# Antibody swaps against human Protocadherin-16

The target is a cadherin domain of human Protocadherin-16: EQLQYVFSVPEDVAPGTSVGIVQAHNPPGRLAPVTLSLSGGDPRGLFSLDAVSGLLQTLRPLDRELLGPVLELEVRAGSGVPPAFAVARVRVLLDDVNDNSPAF

Starting antibody Fv, with heavy (HC) and light (LC) chains each numbered sequentially: VH: QVQLVQSGAEVKKPGASVKVSCKGSGYTFTDYFIHWVRQAPGQRLEWIGEINPSSGTTYYNQKFKGRVTLTVDISASTAYMELSSLRSEDTAVYYCARLSPRHGGEISLDVWGQGTLVTVSS VL: DVVMTQSPLSLPVTPGEPASISCRSSQSYFLLLVDIRVNWYLQKPGQSPQLLIYGNSNRASGVPDRFSGSGSGTDFTLKISRVEAEDVGVYYCMQGQQLPYTFGQGTKVEIK

Backbone model:
Amino acid sequence: EQLQYVFSVPEDVAPGTSVGIVQAHNPPGRLAPVTLSLSGGDPRGLFSLDAVSGLLQTLRPLDRELLGPVLELEVRAGSGVPPAFAVARVRVLLDDVNDNSPAF
Amino acid sequence: QVQLVQSGAEVKKPGASVKVSCKGSGYTFTDYFIHWVRQAPGQRLEWIGEINPSSGTTYYNQKFKGRVTLTVDISASTAYMELSSLRSEDTAVYYCARLSPRHGGEISLDVWGQGTLVTVSS
Amino acid sequence: DVVMTQSPLSLPVTPGEPASISCRSSQSYFLLLVDIRVNWYLQKPGQSPQLLIYGNSNRASGVPDRFSGSGSGTDFTLKISRVEAEDVGVYYCMQGQQLPYTFGQGTKVEIK
């Protein structure tokens, strides 16, 4: 079993473009807030993740021809009181295609 | 228009294999995951697995791991599901569907094939 | 696996009247709250499923506004404000926040 987020952004988006939100959640009884970090999958430093809000944003233009159509990132959530952490997979699709849902 | 078109109905004996095709058109095939879902008569929908057409990377429902193989032929814009060691319980309509993530992390199976009936009988 | 439980499983309705279908998930997540986000699908008789609602409450393109979705946490609802004859079929909720993707049992909506 695997926890995942899947996001889609157009290729070549401007730096600072919002990709999506990774939602941190403190279960009842924890005293420290959960903080988030990008823990893998971004060696080129193409993204930022706000440690509190979970907002994932681009830092640089994304070149789909260079990067491929799917980027795989890892996000880590941590809490220090009591100590705990969790990880999730984040898939970012670099897409120049609108979502073409069939008409109902 | 975006379409997924599947191969025709199959009748198989127990122990055999079946390979169902799913051809995508009207979109860039390698940009979207293809998912496979089945529905036995009178039963709920059951997820089989997914394939990333650009890399060939798969993830299978553990219930089917060892019996199912998902593949793609990018040049034909076609995904395949092969299910082996068929049992009567595998009698179902098999669907392919395209996964379409939406902005803000929402996902959906937005386009479905017409379904392929696979009947497993002695 | 996340278990999705629908209620009711059978829903006979009179055309023009409202209908409501509930769906409940079996899990919440630790530290990373991936709120279960449900999709709703309608499978009309003899047809493939079709997407109605994604992300709990967003209507898919072309879906009439008599369909609405709501919910959060583990409890989710699909409402049809005025049922029409074309709305008959089996409605399924689905989650994809934890693999495998899982569907509810289905709610068969039919005209009484």

All structures and outcomes here are model predictions, so experiments might show something different.

## The CDR-H3 and CDR-L1 loops and their neighbors

What does HC G105F do in CDR-H3?

Prediction: The calculation disfavors it. HC Gly105 only grazes target Val6 and Phe7, and the variant cannot be placed reliably. A large ring may not fit there.

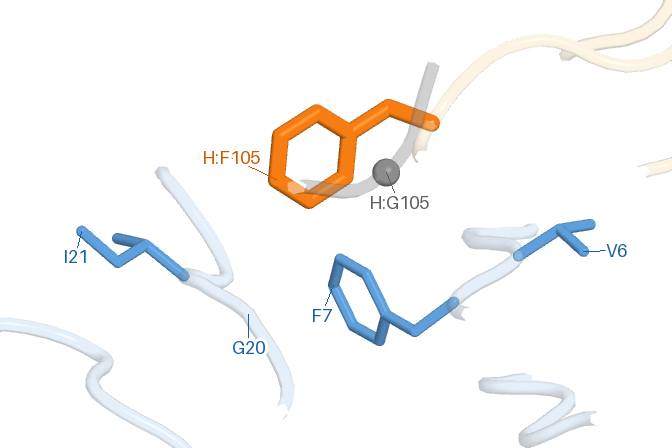
HC G105F is shown with the old residue gray, the new one orange, and target Val6, Phe7, Gly20 and Ile21 blue. In every panel, a dashed line is a polar contact in that particular model; a bond that most other predictions lack is treated as absent in the text.

How does LC L32K fare in CDR-L1?

Prediction: It is computed to be unfavorable. LC Leu32 rests against target Leu3, Ala77, Ala86 and Ala88. The lysine's placement is uncertain, but burying a charge in this nonpolar patch is probably costly.

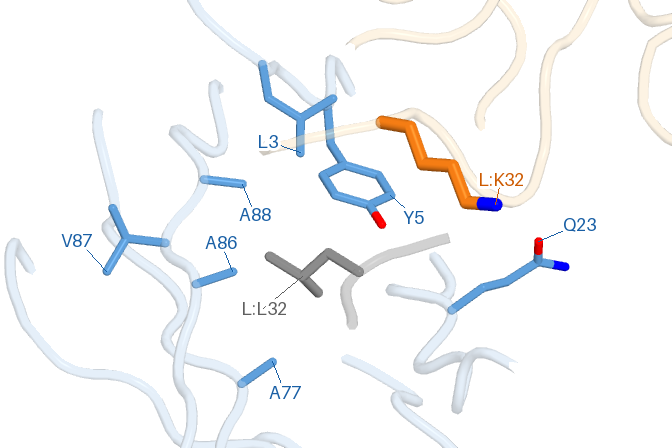
LC L32K is overlaid on the earlier pose beside target Leu3, Ala77, Ala86 and Ala88.

What about HC D31T + HC G105R + LC L99F?

Prediction: This variant is less likely to bind, by the model. Threonine cannot keep HC Asp31's salt bridge to target Arg64, while the other swaps add bulk near target Val6 and Gln4. No dependable structure emerges to suggest which matters.

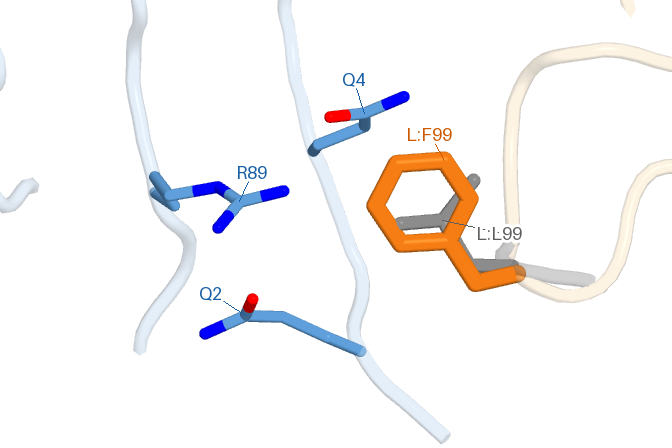
LC L99F is superimposed on the earlier pose near target Gln2, Gln4 and Arg89.

And HC E50Q + HC R102K + LC L32G?

Prediction: The set is predicted to be deleterious, and its pose is unresolved. It removes the charge pairing HC Glu50 with target Arg91, replaces a hydrogen-bond partner of target Ser101, and deletes LC Leu32's side chain. Any of these could contribute.

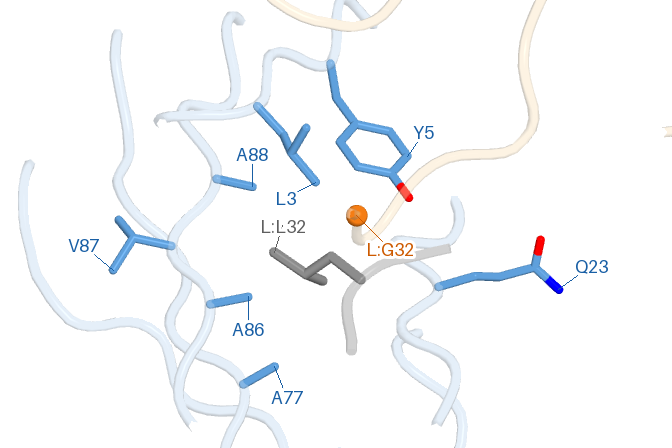
LC L32G appears with target Leu3, Ala77, Ala86 and Ala88.

What happens with LC L32G alone?

Prediction: It too is disfavored. Although the model settles on no clear structure, glycine cannot cover the patch that leucine does. Together with the lysine result, this suggests a need for nonpolar bulk.

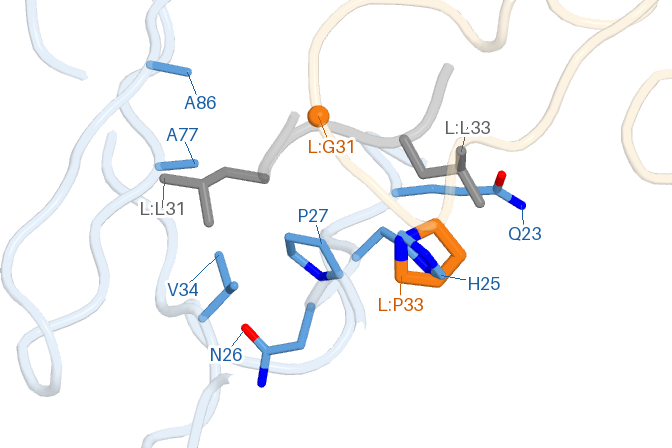
LC L31G + LC L33P is overlaid on the earlier pose near target Gln23, His25 and Pro27.

That single swap aside, how does LC L31G + LC L33P + LC L99I compare with the start?

Prediction: Binding is less likely, by the model. LC Leu31 and Leu33 make backbone hydrogen bonds with target His25 and Gln23. Glycine sheds packing and proline lacks an amide hydrogen, so the loop may lose its register. Isoleucine adds branching beside the backbone bond to target Gln2. The new arrangement is uncertain.

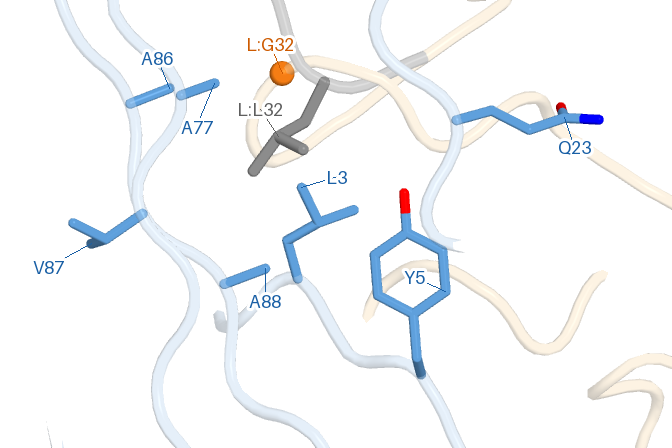
For comparison, the single swap LC L32G is overlaid on the earlier pose near target Leu3, Ala77 and Ala88.

What follows from LC L31I + LC G96H + LC L99R?

Prediction: The combination is computed to be unfavorable. Isoleucine reshapes a side chain lying against target Pro27, Ala77 and Ala84 to Ala86, and both CDR-L3 swaps put larger groups near target Gln4. Crowding is plausible, but no trustworthy pose shows it.

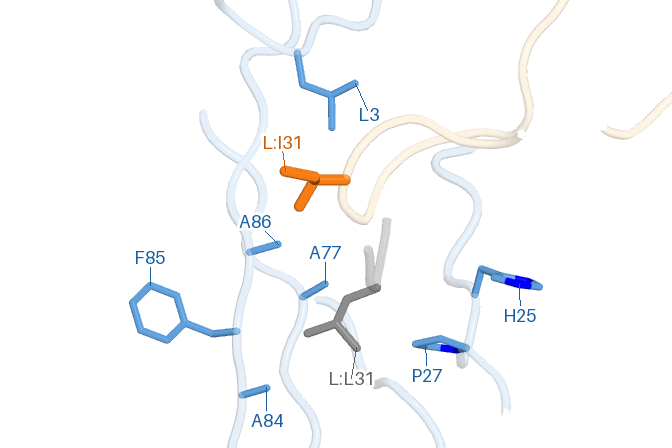
LC L31I is laid onto the earlier pose among target Pro27, Ala77, Ala84, Phe85 and Ala86.

How does HC R98G, at the base of CDR-H3, turn out?

Prediction: It is predicted to be deleterious, leaving the start as the best design so far. HC Arg98 only brushes target Asn100 and the variant has no clear placement, so contacts do not explain the result.

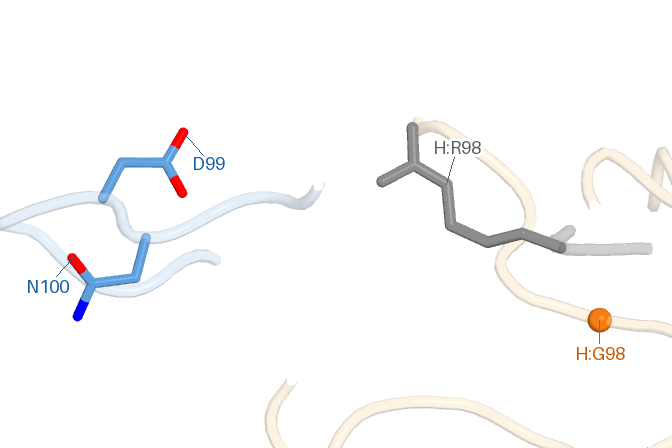
HC R98G is shown near target Asp99 and Asn100.

## Along the target's N-terminal strand

What is the effect of HC P101F + HC G105D + LC L33F?

Prediction: The calculation strongly favors it, making it the best design so far. HC Phe101 keeps proline's contact with target Leu93 and also reaches Val70, a nonpolar pair suited to its ring. HC Asp105 lies against target Val6 and Phe7 and hydrogen-bonds to the Ser8 backbone. LC Phe33 retains the backbone bond to target Gln23 and adds one to Tyr5. Elsewhere, LC Tyr101 gains a hydrogen bond to target Gln4. No single swap can take the credit.

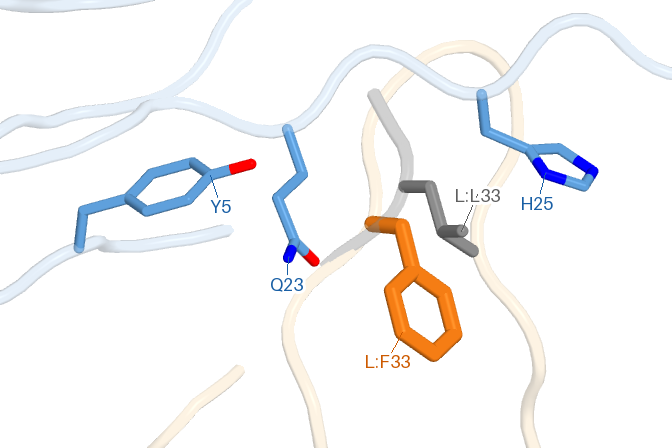
LC L33F appears beside target Tyr5, Gln23 and His25.

From there, what does HC D105S + LC L31T + LC F33N do?

Prediction: It is computed to be highly unfavorable. Serine may not reach target Ser8 as aspartate does, and CDR-L1 trades two hydrophobic side chains for smaller polar ones. Lost packing is a possible cause, though the complex cannot be modelled with confidence.

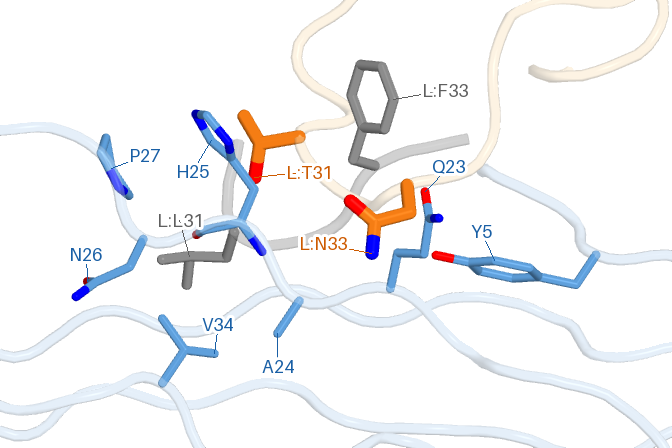
LC L31T + LC F33N is overlaid on the earlier pose near target Tyr5, Gln23 and His25.

What about HC D105F + LC Y29F + LC V34I instead?

Prediction: This variant is far less likely to bind, by the model. Phenylalanine cannot make aspartate's hydrogen bond to target Ser8 and may again be too bulky. Both LC swaps alter residues touching target Leu3, and with the pose undetermined, their share is unknown.

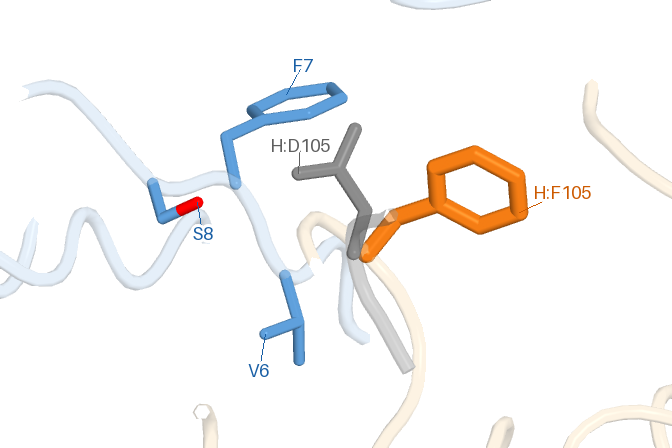
HC D105F is superimposed on the earlier pose beside target Val6, Phe7 and Ser8.

How does LC Q98V fare in CDR-L3?

Prediction: It is predicted to be beneficial and is carried forward. Glutamine leans on target Glu1, whereas valine only skims Glu1 and Gln2, so contacts offer little explanation. Valine's preference for extended backbones might help its neighbors pair with the target strand.

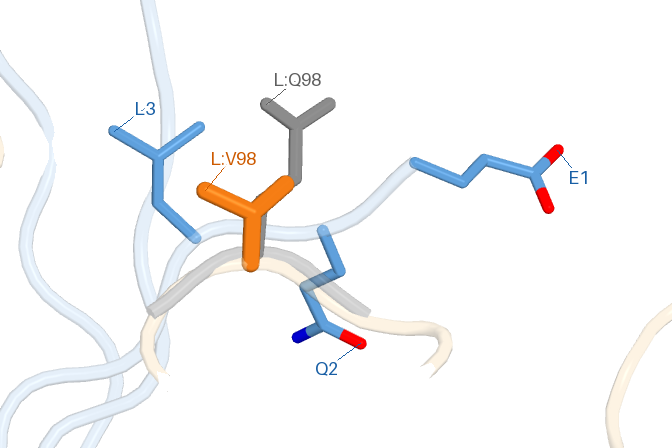
LC Q98V is shown with target Glu1, Gln2 and Leu3.

What comes of HC L99E + HC D105G + LC F33L?

Prediction: The set is favored and becomes the best design so far. HC Leu99 hardly reaches target Arg91, but glutamate lies against it and forms a salt bridge. The other swaps restore starting residues, with HC Gly105 now bonding backbone to backbone with target Val6 and LC Leu33 touching target Leu3. HC Asn52 gains a hydrogen bond to target Glu72, while LC Phe30 leaves target Pro27 and Ala84. The new charge pair plausibly helps, but is not tested alone.

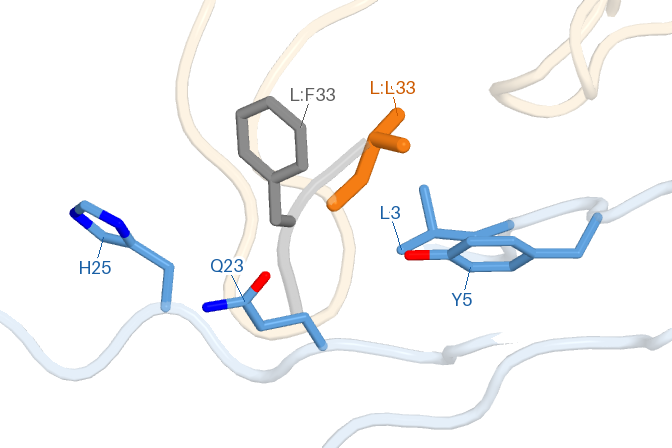
LC F33L appears among target Leu3, Tyr5, Gln23 and His25.

## Around target Ala84 to Ala86

Where does HC H103I + LC Y29F + LC L31A lead?

Prediction: It is predicted to be strongly deleterious. HC His103 contacts target Val6 and Phe7 and hydrogen-bonds to Ser8, whereas isoleucine merely grazes Ser8. LC Tyr29 rests on target His25 and Pro27, and LC Leu31 on target Val34 and Ala84 to Ala86. Neither replacement holds a lasting contact, so both loops may contribute.

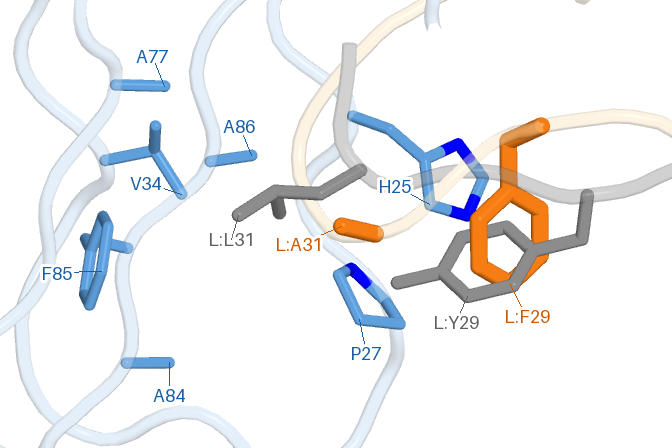
LC L31A + LC Y29F is shown near target His25, Pro27, Val34 and Phe85.

And HC Y32R + HC E106Y + LC L31V?

Prediction: The calculation heavily disfavors it. Both HC positions have little or no target contact before or after. LC Val31 keeps only target Ala84, losing leucine's other packing and its backbone bond to target His25. Valine's shorter reach is the likeliest cause, though it is not isolated.

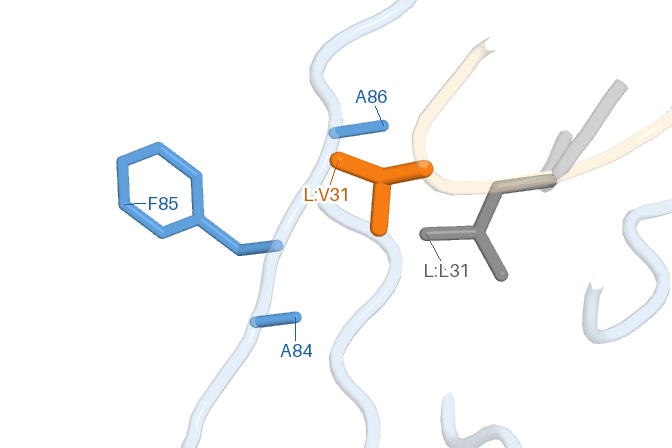
LC L31V is shown near target Ala84, Phe85 and Ala86, with the old binder laid onto the new pose.

## The whole interface

The best design overall differs from the start by HC L99E + HC P101F + LC Q98V. It is far more likely to bind, by the model, and its interface is predicted with moderate confidence.

Final sequence: VH: QVQLVQSGAEVKKPGASVKVSCKGSGYTFTDYFIHWVRQAPGQRLEWIGEINPSSGTTYYNQKFKGRVTLTVDISASTAYMELSSLRSEDTAVYYCARESFRHGGEISLDVWGQGTLVTVSS VL: DVVMTQSPLSLPVTPGEPASISCRSSQSYFLLLVDIRVNWYLQKPGQSPQLLIYGNSNRASGVPDRFSGSGSGTDFTLKISRVEAEDVGVYYCMQGQVLPYTFGQGTKVEIK

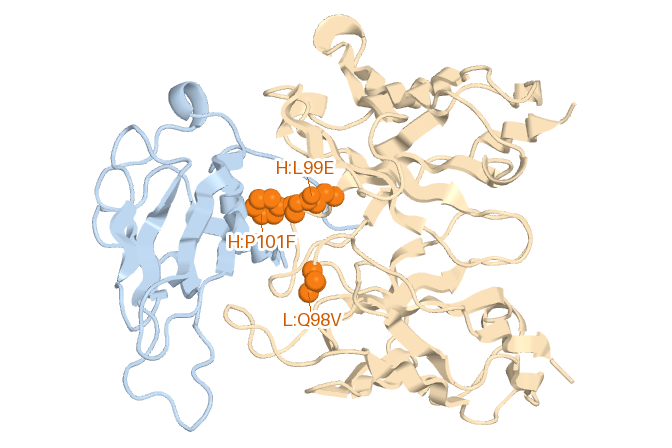
The final complex has the target in pale blue and the binder in pale orange, with the changed side chains as orange spheres.

The predictions favor leucines at LC 31 and 32 to cover the nonpolar patch around target Ala86, supported by backbone pairing from CDR-L1 and CDR-L3 and by valine at LC 98. They favor acidic side chains at HC 31, 50 and 99 facing target Arg64, Arg89 and Arg91, a hydrophobic ring at HC 101 against target Leu93, and a residue that both packs and hydrogen-bonds at HC 103. These HC preferences and that at LC 31 rest on combined swaps, so they are less certain.

The calculations argue against charge or lost bulk at LC 32, shorter or beta-branched residues at LC 31, glycine in place of HC Arg98, and large side chains at HC 105, where glycine and aspartate both appear in favored designs.